Antibody variants against a ferritin/DPS domain protein

The target is a ferritin/DPS protein domain-containing protein from Planctomycetia.

Target sequence: MSNPRTVYEILQLLEKYHGQRRATYSRLAGDATDAMAQILLEHLVVLEDHSLKVVQGEMQQLDPKHATYLTSGPVLSQEVTHAGDCHCAGDPTFQESLACALESDHLLDQLLHRLEGCSAAPSVLGLAKRLRDLEETKGRQIANFTRMD

Starting antibody Fv, numbered sequentially along each chain: VH: DVQLQESGPSLVKPSQTLSLTCSVTGDSITSGSWSWIRKFPGNRLEYMGYVDVGGDTRYNPSLKSRISITRDTSKNQYYLDLNSVTTEDTATYYCANKNGRYWGQGTLVTVSA VL: DIVLTQSPATLSVTPGNSVSLSCRASQSVYDLLHWYQQKSHESPRLLIKYATTLMSGIPSRFSGSGSGTDFTLSINSVETEDFGMYFCQQTFDLPYTFGGGTKLEIK

The two are predicted to dock like this:
């Protein structure tokens, strides 16, 4: 799937992203030797799980056969398309784990900003706002966690 | 080498609390995450929950109202409390680290009147 | 809960032959699927983590494959010490469920 053409296809991409990131953080937490990295990675699992469930809930409200089409699809680089793929070190430190998570989330943020430009339909704009708010809340939770360690 | 050993009663009466201890040697319990798993008659395994490195717990939702997993870092032990047991809680109980590398020997707990 | 369906329930095999054990998940668990062996009167022993990663100390005749919903444990040239129960487990979502097991027995 190169560029998504429907709202449902955007949600499929987000589901794949959050599912893959959750699985990656779970694996890294299980193998990490740095205790602070383990704590951060377990927290990231919780955050990605929440995001995954929100996206799945949005998908359940849509009929994939009658999906809302975008006026223009977001242009996605290969980096954004593969943002969920693992680029983290195999036994990361706390800082490596944080950098990996923030780099991937930055790529996702680019997608969400572009979604607002793809349709004037109130339902699409409302969805884009809900998804952006979700990711902003996640970012604040990561920031708050790192200040408390 | 990390070693885990379960201890506790082998017989518990219905409606009571099943309490088990896992003693960990060879590693500090604050350096890992630690689980309880049980095996019912008939070879059915059930994951009960774990306590993570930071001391937070995650439970099987079907047990959430009855289960408590705690740890005592000074004794290097962690614990299972399962409230209001019935005969359906009869099983072999295992402690294990979360990633499944190290397991205790298992302890059979029978719930009967 | 994510259901893991293992097949066959029982496999009878002559030592020296190769076997494959199946584990199917009711939804994608990505690569967060693990294989355990449990012999009579022993605790479970982790063989394969994350679908394909062989644990240290496990013989190379064991291998794992698959991702998503369909997973396979393969044993090349079964030895007499391999008989026992085999379980798959997912760790994608709580509760971390196990399959019903495959009993590998001598024929």
């Amino acid at each position: 799937m190169s560029n998504p053409r429907t709202v449902y296809e955007i949600l499929q991409l987000l589901e794949k992203y959050h599912g893959q990131r959750r699985a990656t953080y779970s694996r890294l937490a299980g193998d990490a030797t740095d205790a602070m990295a383990q704590i951060l990675l377990e927290h990231l699992v919780v955050l990605e799980d929440h995001s995954l469930k929100v996206v799945q809930g949005e998908m359940q409200q849509l009929d994939p056969k009658h999906a809302t089409y975008l006026t223009s699809g977001p242009v996605l680089s290969q980096e954004v398309t593969h943002a969920g793929d693992c680029h983290c070190a195999g036994d990361p430190t706390f800082q490596e784990s944080l950098a990996c998570a923030l780099e991937s989330d930055h790529l996702l943020d680019q997608l969400l900003h572009r979604l607002e430009g793809c349709s004037a339909a109130p339902s699409v704009l409302g969805l884009a706002k809900r998804l952006r708010d979700l990711e902003e809340t996640k970012g604040r939770q990561i920031a708050n966690f790192t200040r408390m360690d | 080498d990390v070693q885990l050993q379960e201890s506790g009663p082998s017989l518990v009466k219905p409606s009571q609390t099943l309490s088990l201890t896992c003693s960990v040697t060879g590693d500090s319990i604050t350096s890992g995450s630690w689980s309880w798993i049980r095996k019912f008659p008939g070879n059915r395994l059930e994951y009960m929950g774990y306590v993570d490195v930071g001391g937070d717990t995650r439970y099987n939702p079907s047990l959430k109202s009855r289960i408590s997993i705690t740890r005592d870092t000074s004794k290097n032990q962690y614990y299972l409390d399962l409230n209001s047991v019935t005969t359906e809680d009869t099983a072999t109980y295992y402690c294990a680290n979360k990633n499944g590398r190290y397991w205790g020997q298992g302890t059979l707990v029978t719930v009967s009147a | 809960d994510i259901v893991l369906t293992q097949s066959p329930a029982t496999l009878s095999v002559t030592p020296g032959n190769s076997v494959s054990l199946s584990c199917r998940a009711s939804q994608s668990v990505y690569d967060l699927l693990h294989w355990y062996q449990q012999k009579s009167h022993e605790s479970p022993r982790l063989l394969i983590k994350y679908a394909t990663t062989l644990m240290s100390g496990i013989p190379s005749r064991f291998s794992g494959s698959g991702s998503g919903t369909d997973f396979t444990l393969s044993i090349n040239s079964v030895e007499t010490e391999d008989f026992g129960m085999y379980f798959c487990q997912q760790t994608f979502d709580l509760p971390y469920t196990f399959g019903g097991g495959t009993k590998l027995e001598i024929k």

All structures and binding effects here come from computation rather than measurement.

1. The first trial combines light F92Q and D93Y. The predicted outcome is a large loss of affinity. In the starting baseline, Phe92 lies against target Arg22 and hydrogen-bonds to it through the backbone, while Asp93 forms salt bridges with target Arg22 and Lys53. The variant cannot be placed reliably; losing either the ring or the charge could be responsible.

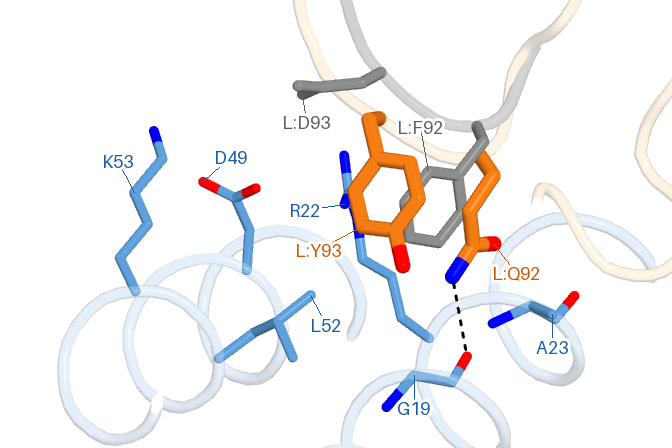
Light F92Q and D93Y near target Arg22 and Lys53, with old side chains gray, new ones orange and target residues blue. These views use one predicted model apiece and draw its polar contacts as dashes; the text counts only contacts that most of the models share.

2. If the binder acquires heavy N99R, the complex is expected to be less stable. Asn99 only grazes target Gly30, and the arginine's position is uncertain, so the contacts offer no explanation.

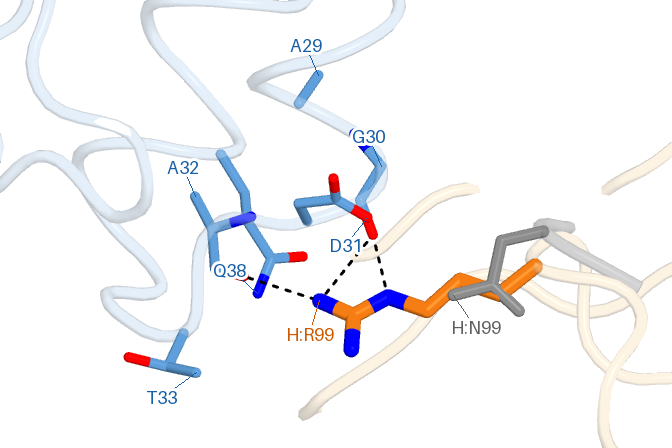
Heavy N99R near target Gly30, Asp31 and Ala32.

3. With heavy S33Y and Y50E, the binder is predicted to hold the target far more loosely. Ser33 has no consistent contact, and Tyr50 brushes target Glu42. No dependable structure emerges, but a glutamate there might repel Glu42.

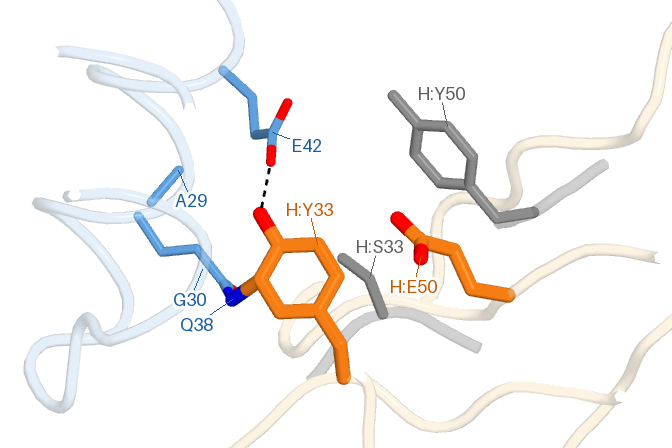
Heavy S33Y and Y50E near target Gln38 and Glu42.

4. Heavy R58K, K98R and N99R together count as a setback for predicted binding. In the baseline, Lys98 pairs with target Glu42 and Arg58 skims Glu42 and Val46. The new arrangement is unresolved. Since N99R loses alone, the other swaps need not be at fault.

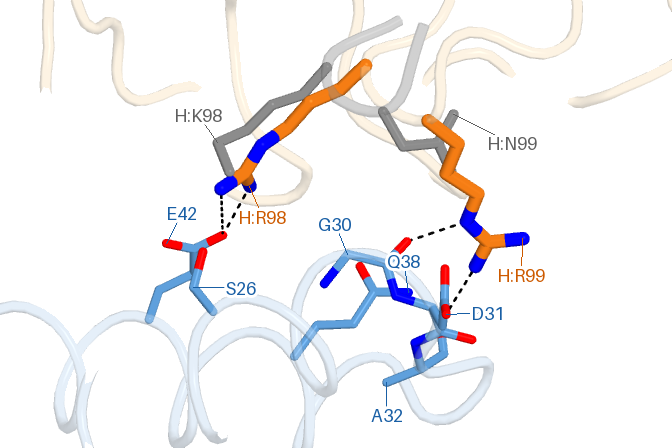
Heavy N99R and K98R near target Gly30, Asp31 and Glu42.

5. Given heavy G54A and K98R with light F92Y, the model expects improved binding. Ala54 rests against target Ile39, which glycine hardly reached. Arg98 keeps the Glu42 salt bridge and also meets target Gly30, while Tyr92 preserves the Arg22 contacts.

Elsewhere, heavy Val53 trades its Ile39 contact for a backbone hydrogen bond to target Gln38, and light Tyr50 gains a hydrogen bond to target Asp31. Light Asp31 and Lys49 lose their salt bridges to target Arg27 and Asp31, respectively. Added packing may explain the gain, though no swap is isolated. All three enter the baseline.

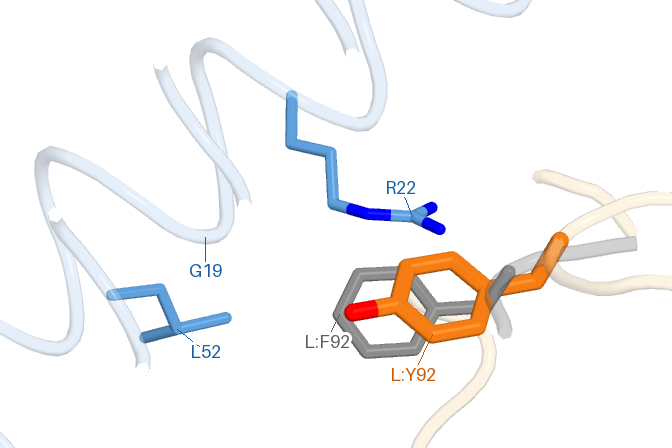
Light F92Y near target Gly19, Arg22 and Leu52.

6. This trial joins heavy S33D to light D31E and Y50K. A steep fall in affinity is predicted. Baseline Ser33 now hydrogen-bonds to target Gln38, light Asp31 grazes target Ala23, and Tyr50 packs and hydrogen-bonds with target Arg27 and Asp31. The variant's placement is unreliable, but lysine would remove the ring and put positive charge beside Arg27.

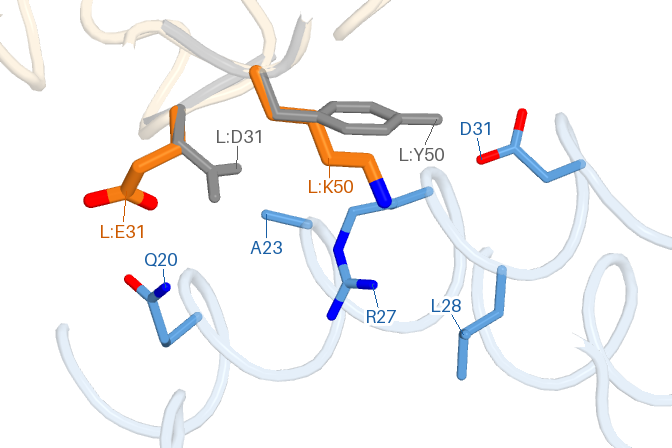
Light Y50K and D31E, overlaid on the earlier design's pose, near target Ala23, Arg27 and Asp31.

7. Assuming heavy D52E and light Y30D, the modelled complex is much less stable. Asp52 scarcely meets target Gln38, whereas Tyr30 covers target Gly19, Gln20 and Ala23. No clear binding mode results. A short, charged aspartate probably covers that helix surface poorly.

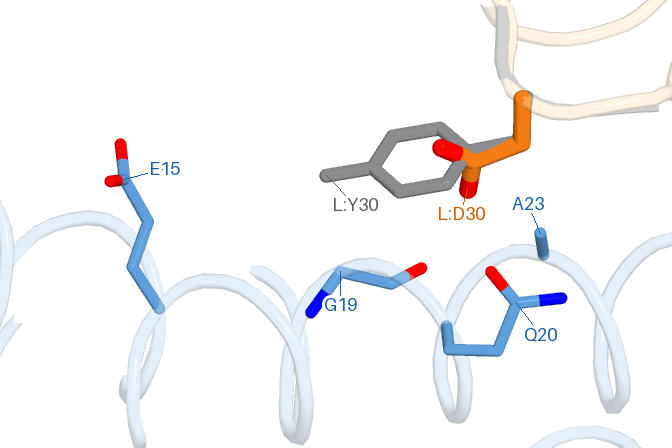
Light Y30D, overlaid on the earlier design's pose, near target Gly19, Gln20 and Ala23.

8. As for heavy S31Y and N99S, the binder is computed to grip far more weakly. Ser31 only brushes target Ala32 and Thr33, and Asn99 brushes target Gly30 and Asp31. Such faint contacts do not explain the loss, and the variant has no trustworthy structure.

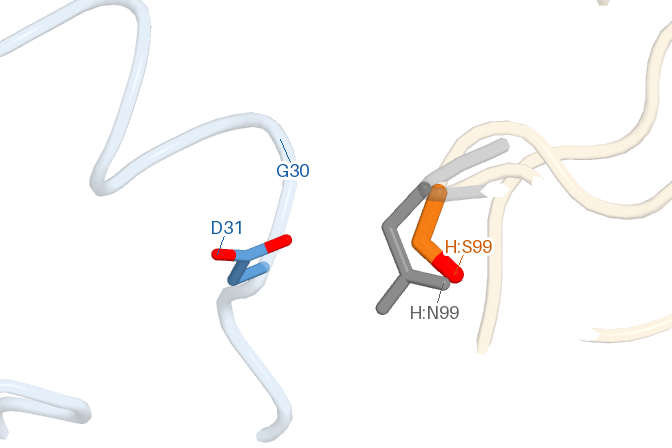
Heavy N99S near target Gly30 and Asp31.

9. Heavy D52N with light Y92F rates as a winner for predicted binding. Asn52 settles against target Gln38, and the restored Phe92 keeps its Arg22 contacts while adding target Ala23. Light Tyr50 loses its packing with target Asp31. A neutral amide may suit the neighbourhood of acidic target Glu42 better than aspartate does, although the swaps cannot be separated. Both join the baseline.

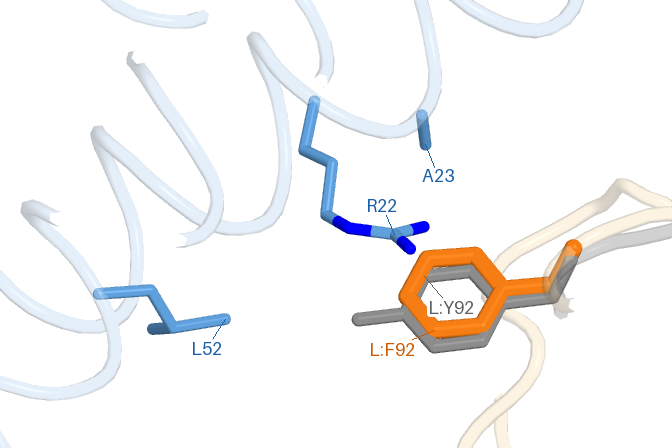
Light Y92F near target Arg22, Ala23 and Leu52.

10. Given light L32V, Y50F and F92Y, expected binding is greatly diminished. Baseline Leu32 sits against target Ala23 and Arg27, Tyr50 hydrogen-bonds to target Asp31, and Phe92 lies on Arg22. The variant is not placed with confidence. Tyr92 was tolerated earlier, so valine's shorter reach or the missing Tyr50 hydroxyl seems likelier to matter.

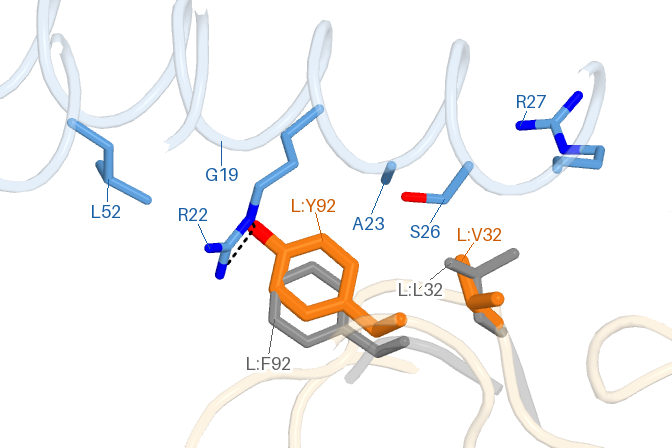
Light F92Y and L32V near target Arg22, Ala23 and Arg27.

11. Here heavy A54I and R58F accompany light Y50Q. The prediction is a large drop in affinity. The new contacts are uncertain, but three existing ones are at stake: Ala54 against target Ile39, a salt bridge that Arg58 now makes with target Glu42, and the Tyr50 ring against target Arg27.

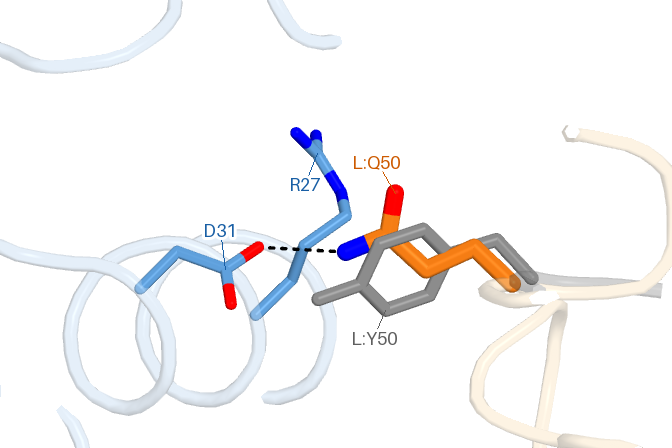
Light Y50Q near target Arg27 and Asp31.

12. With light L32F alone, the complex should be far less stable, according to the model. No credible structure results, but the ring may be too bulky for leucine's place against target Ala23 and Arg27. Alongside the valine trial, this suggests a narrow size preference.

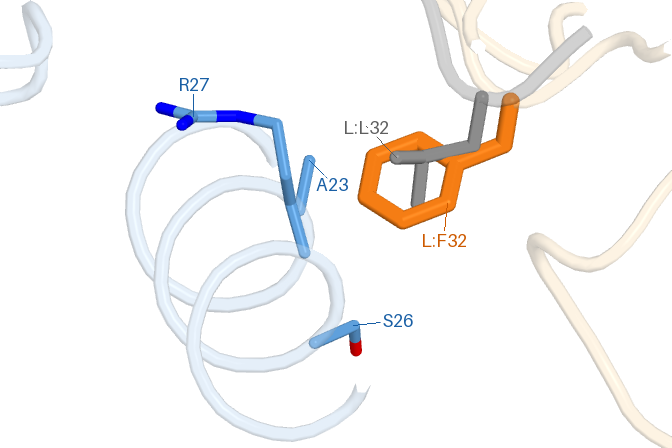
Light L32F near target Ala23, Ser26 and Arg27.

13. Carrying heavy A54K and N99R, the binder is predicted to attach more loosely. Lys54 still meets target Ile39, and Arg99 now lies against target Asp31 and hydrogen-bonds to the backbone of Asp31 and Ala32. Heavy Val53 and light Tyr50 regain packing, but heavy Asn52 loses its contact with target Gln38, and Arg98 with target Gly30. New hydrogen bonds evidently need not improve a design.

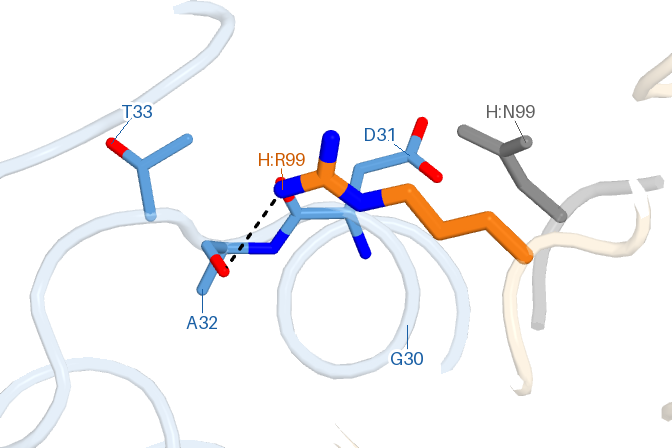
Heavy N99R near target Gly30, Asp31, Ala32 and Thr33.

14. Heavy N52R with light Y30F and D93S is a losing combination for predicted binding. Arg52 keeps target Gln38 and reaches Glu42, and Phe30 retains tyrosine's packing. Ser93, however, only grazes target Arg22, making the lost salt bridge a plausible cause.

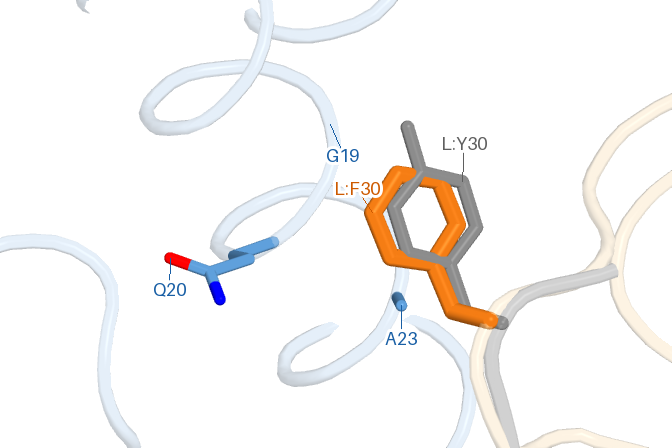
Light Y30F near target Gly19, Gln20 and Ala23.

15. Given heavy R58K with light D31Y and D93L, the model expects sharply diminished binding. Light Asp31 has no consistent contact in the baseline, while Arg58 pairs with target Glu42 and Asp93 with target Arg22. The variant's position is unclear, but leucine cannot replace the Arg22 salt bridge.

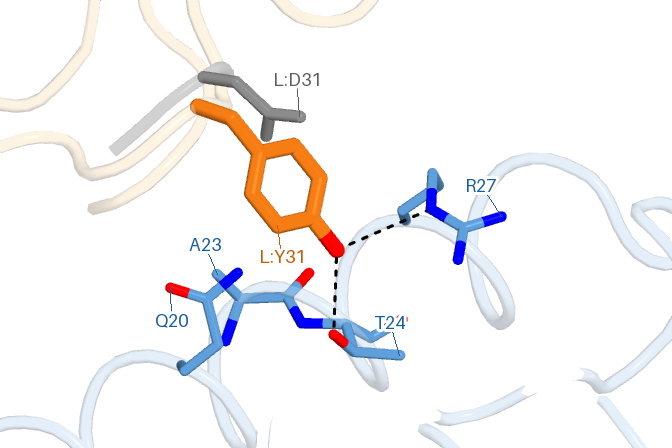
Light D31Y near target Gln20, Ala23 and Arg27.

16. This trial makes the single swap heavy V53L. The predicted outcome is a gain of affinity. Leucine keeps valine's packing with target Ala35 and Gln38 and its backbone hydrogen bond to Gln38, and extends to target Ala32, Thr33 and Asp34. Its extra length probably lets it cover this loop, and it enters the baseline.

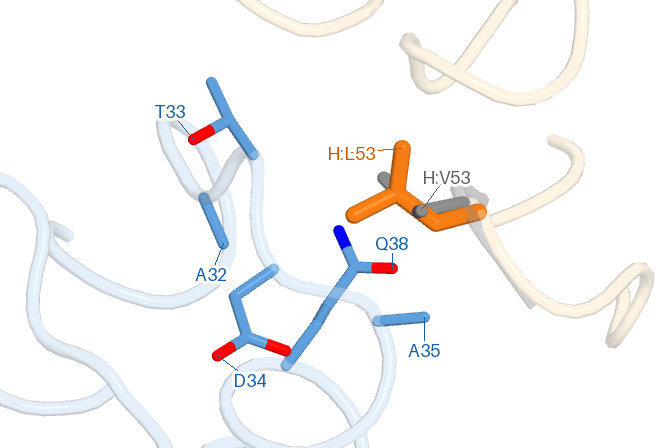
Heavy V53L near target Ala32, Thr33, Asp34, Ala35 and Gln38.

The best design carries heavy D52N, V53L, G54A and K98R, with the original light chain. It is predicted to bind far better than the start, with moderate confidence in its interface.

Final sequence: VH: DVQLQESGPSLVKPSQTLSLTCSVTGDSITSGSWSWIRKFPGNRLEYMGYVNLAGDTRYNPSLKSRISITRDTSKNQYYLDLNSVTTEDTATYYCANRNGRYWGQGTLVTVSA VL: DIVLTQSPATLSVTPGNSVSLSCRASQSVYDLLHWYQQKSHESPRLLIKYATTLMSGIPSRFSGSGSGTDFTLSINSVETEDFGMYFCQQTFDLPYTFGGGTKLEIK

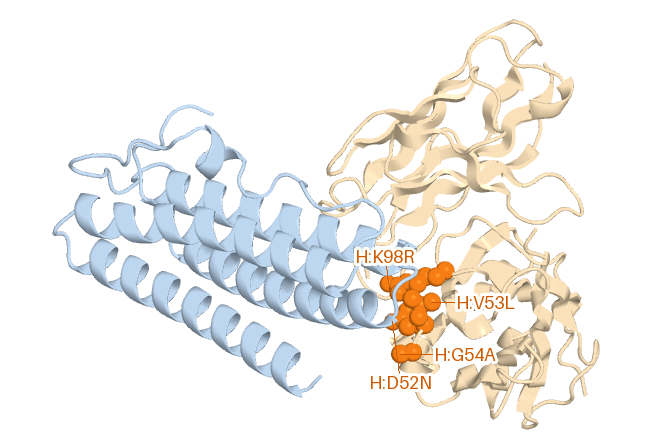
The final complex, with the target pale blue, the binder pale orange and side chains differing from the start as orange spheres.

On the heavy chain, the predictions favor leucine at 53 over the target's Ala32–Asp34 loop, the only gain traced to one swap. They also favor, in combination, alanine at 54 against target Ile39, neutral Asn52 beside target Gln38 and Glu42, and Arg98 paired with Glu42. Ser33 adds a hydrogen bond to Gln38.

On the light chain, they favor aromatic rings at 30 and 92 against the target helix around Arg22 and Ala23, leucine at 32, and tyrosine at 50 to pack with target Arg27 and hydrogen-bond to target Asp31. Aspartates at light 31 and 93 complement target Arg27 and Arg22.

The clearest swaps to avoid are light L32F and heavy N99R, each unfavorable alone. Replacing light Tyr50 or Asp93 also always accompanies weaker predicted binding, though only in trials with several swaps.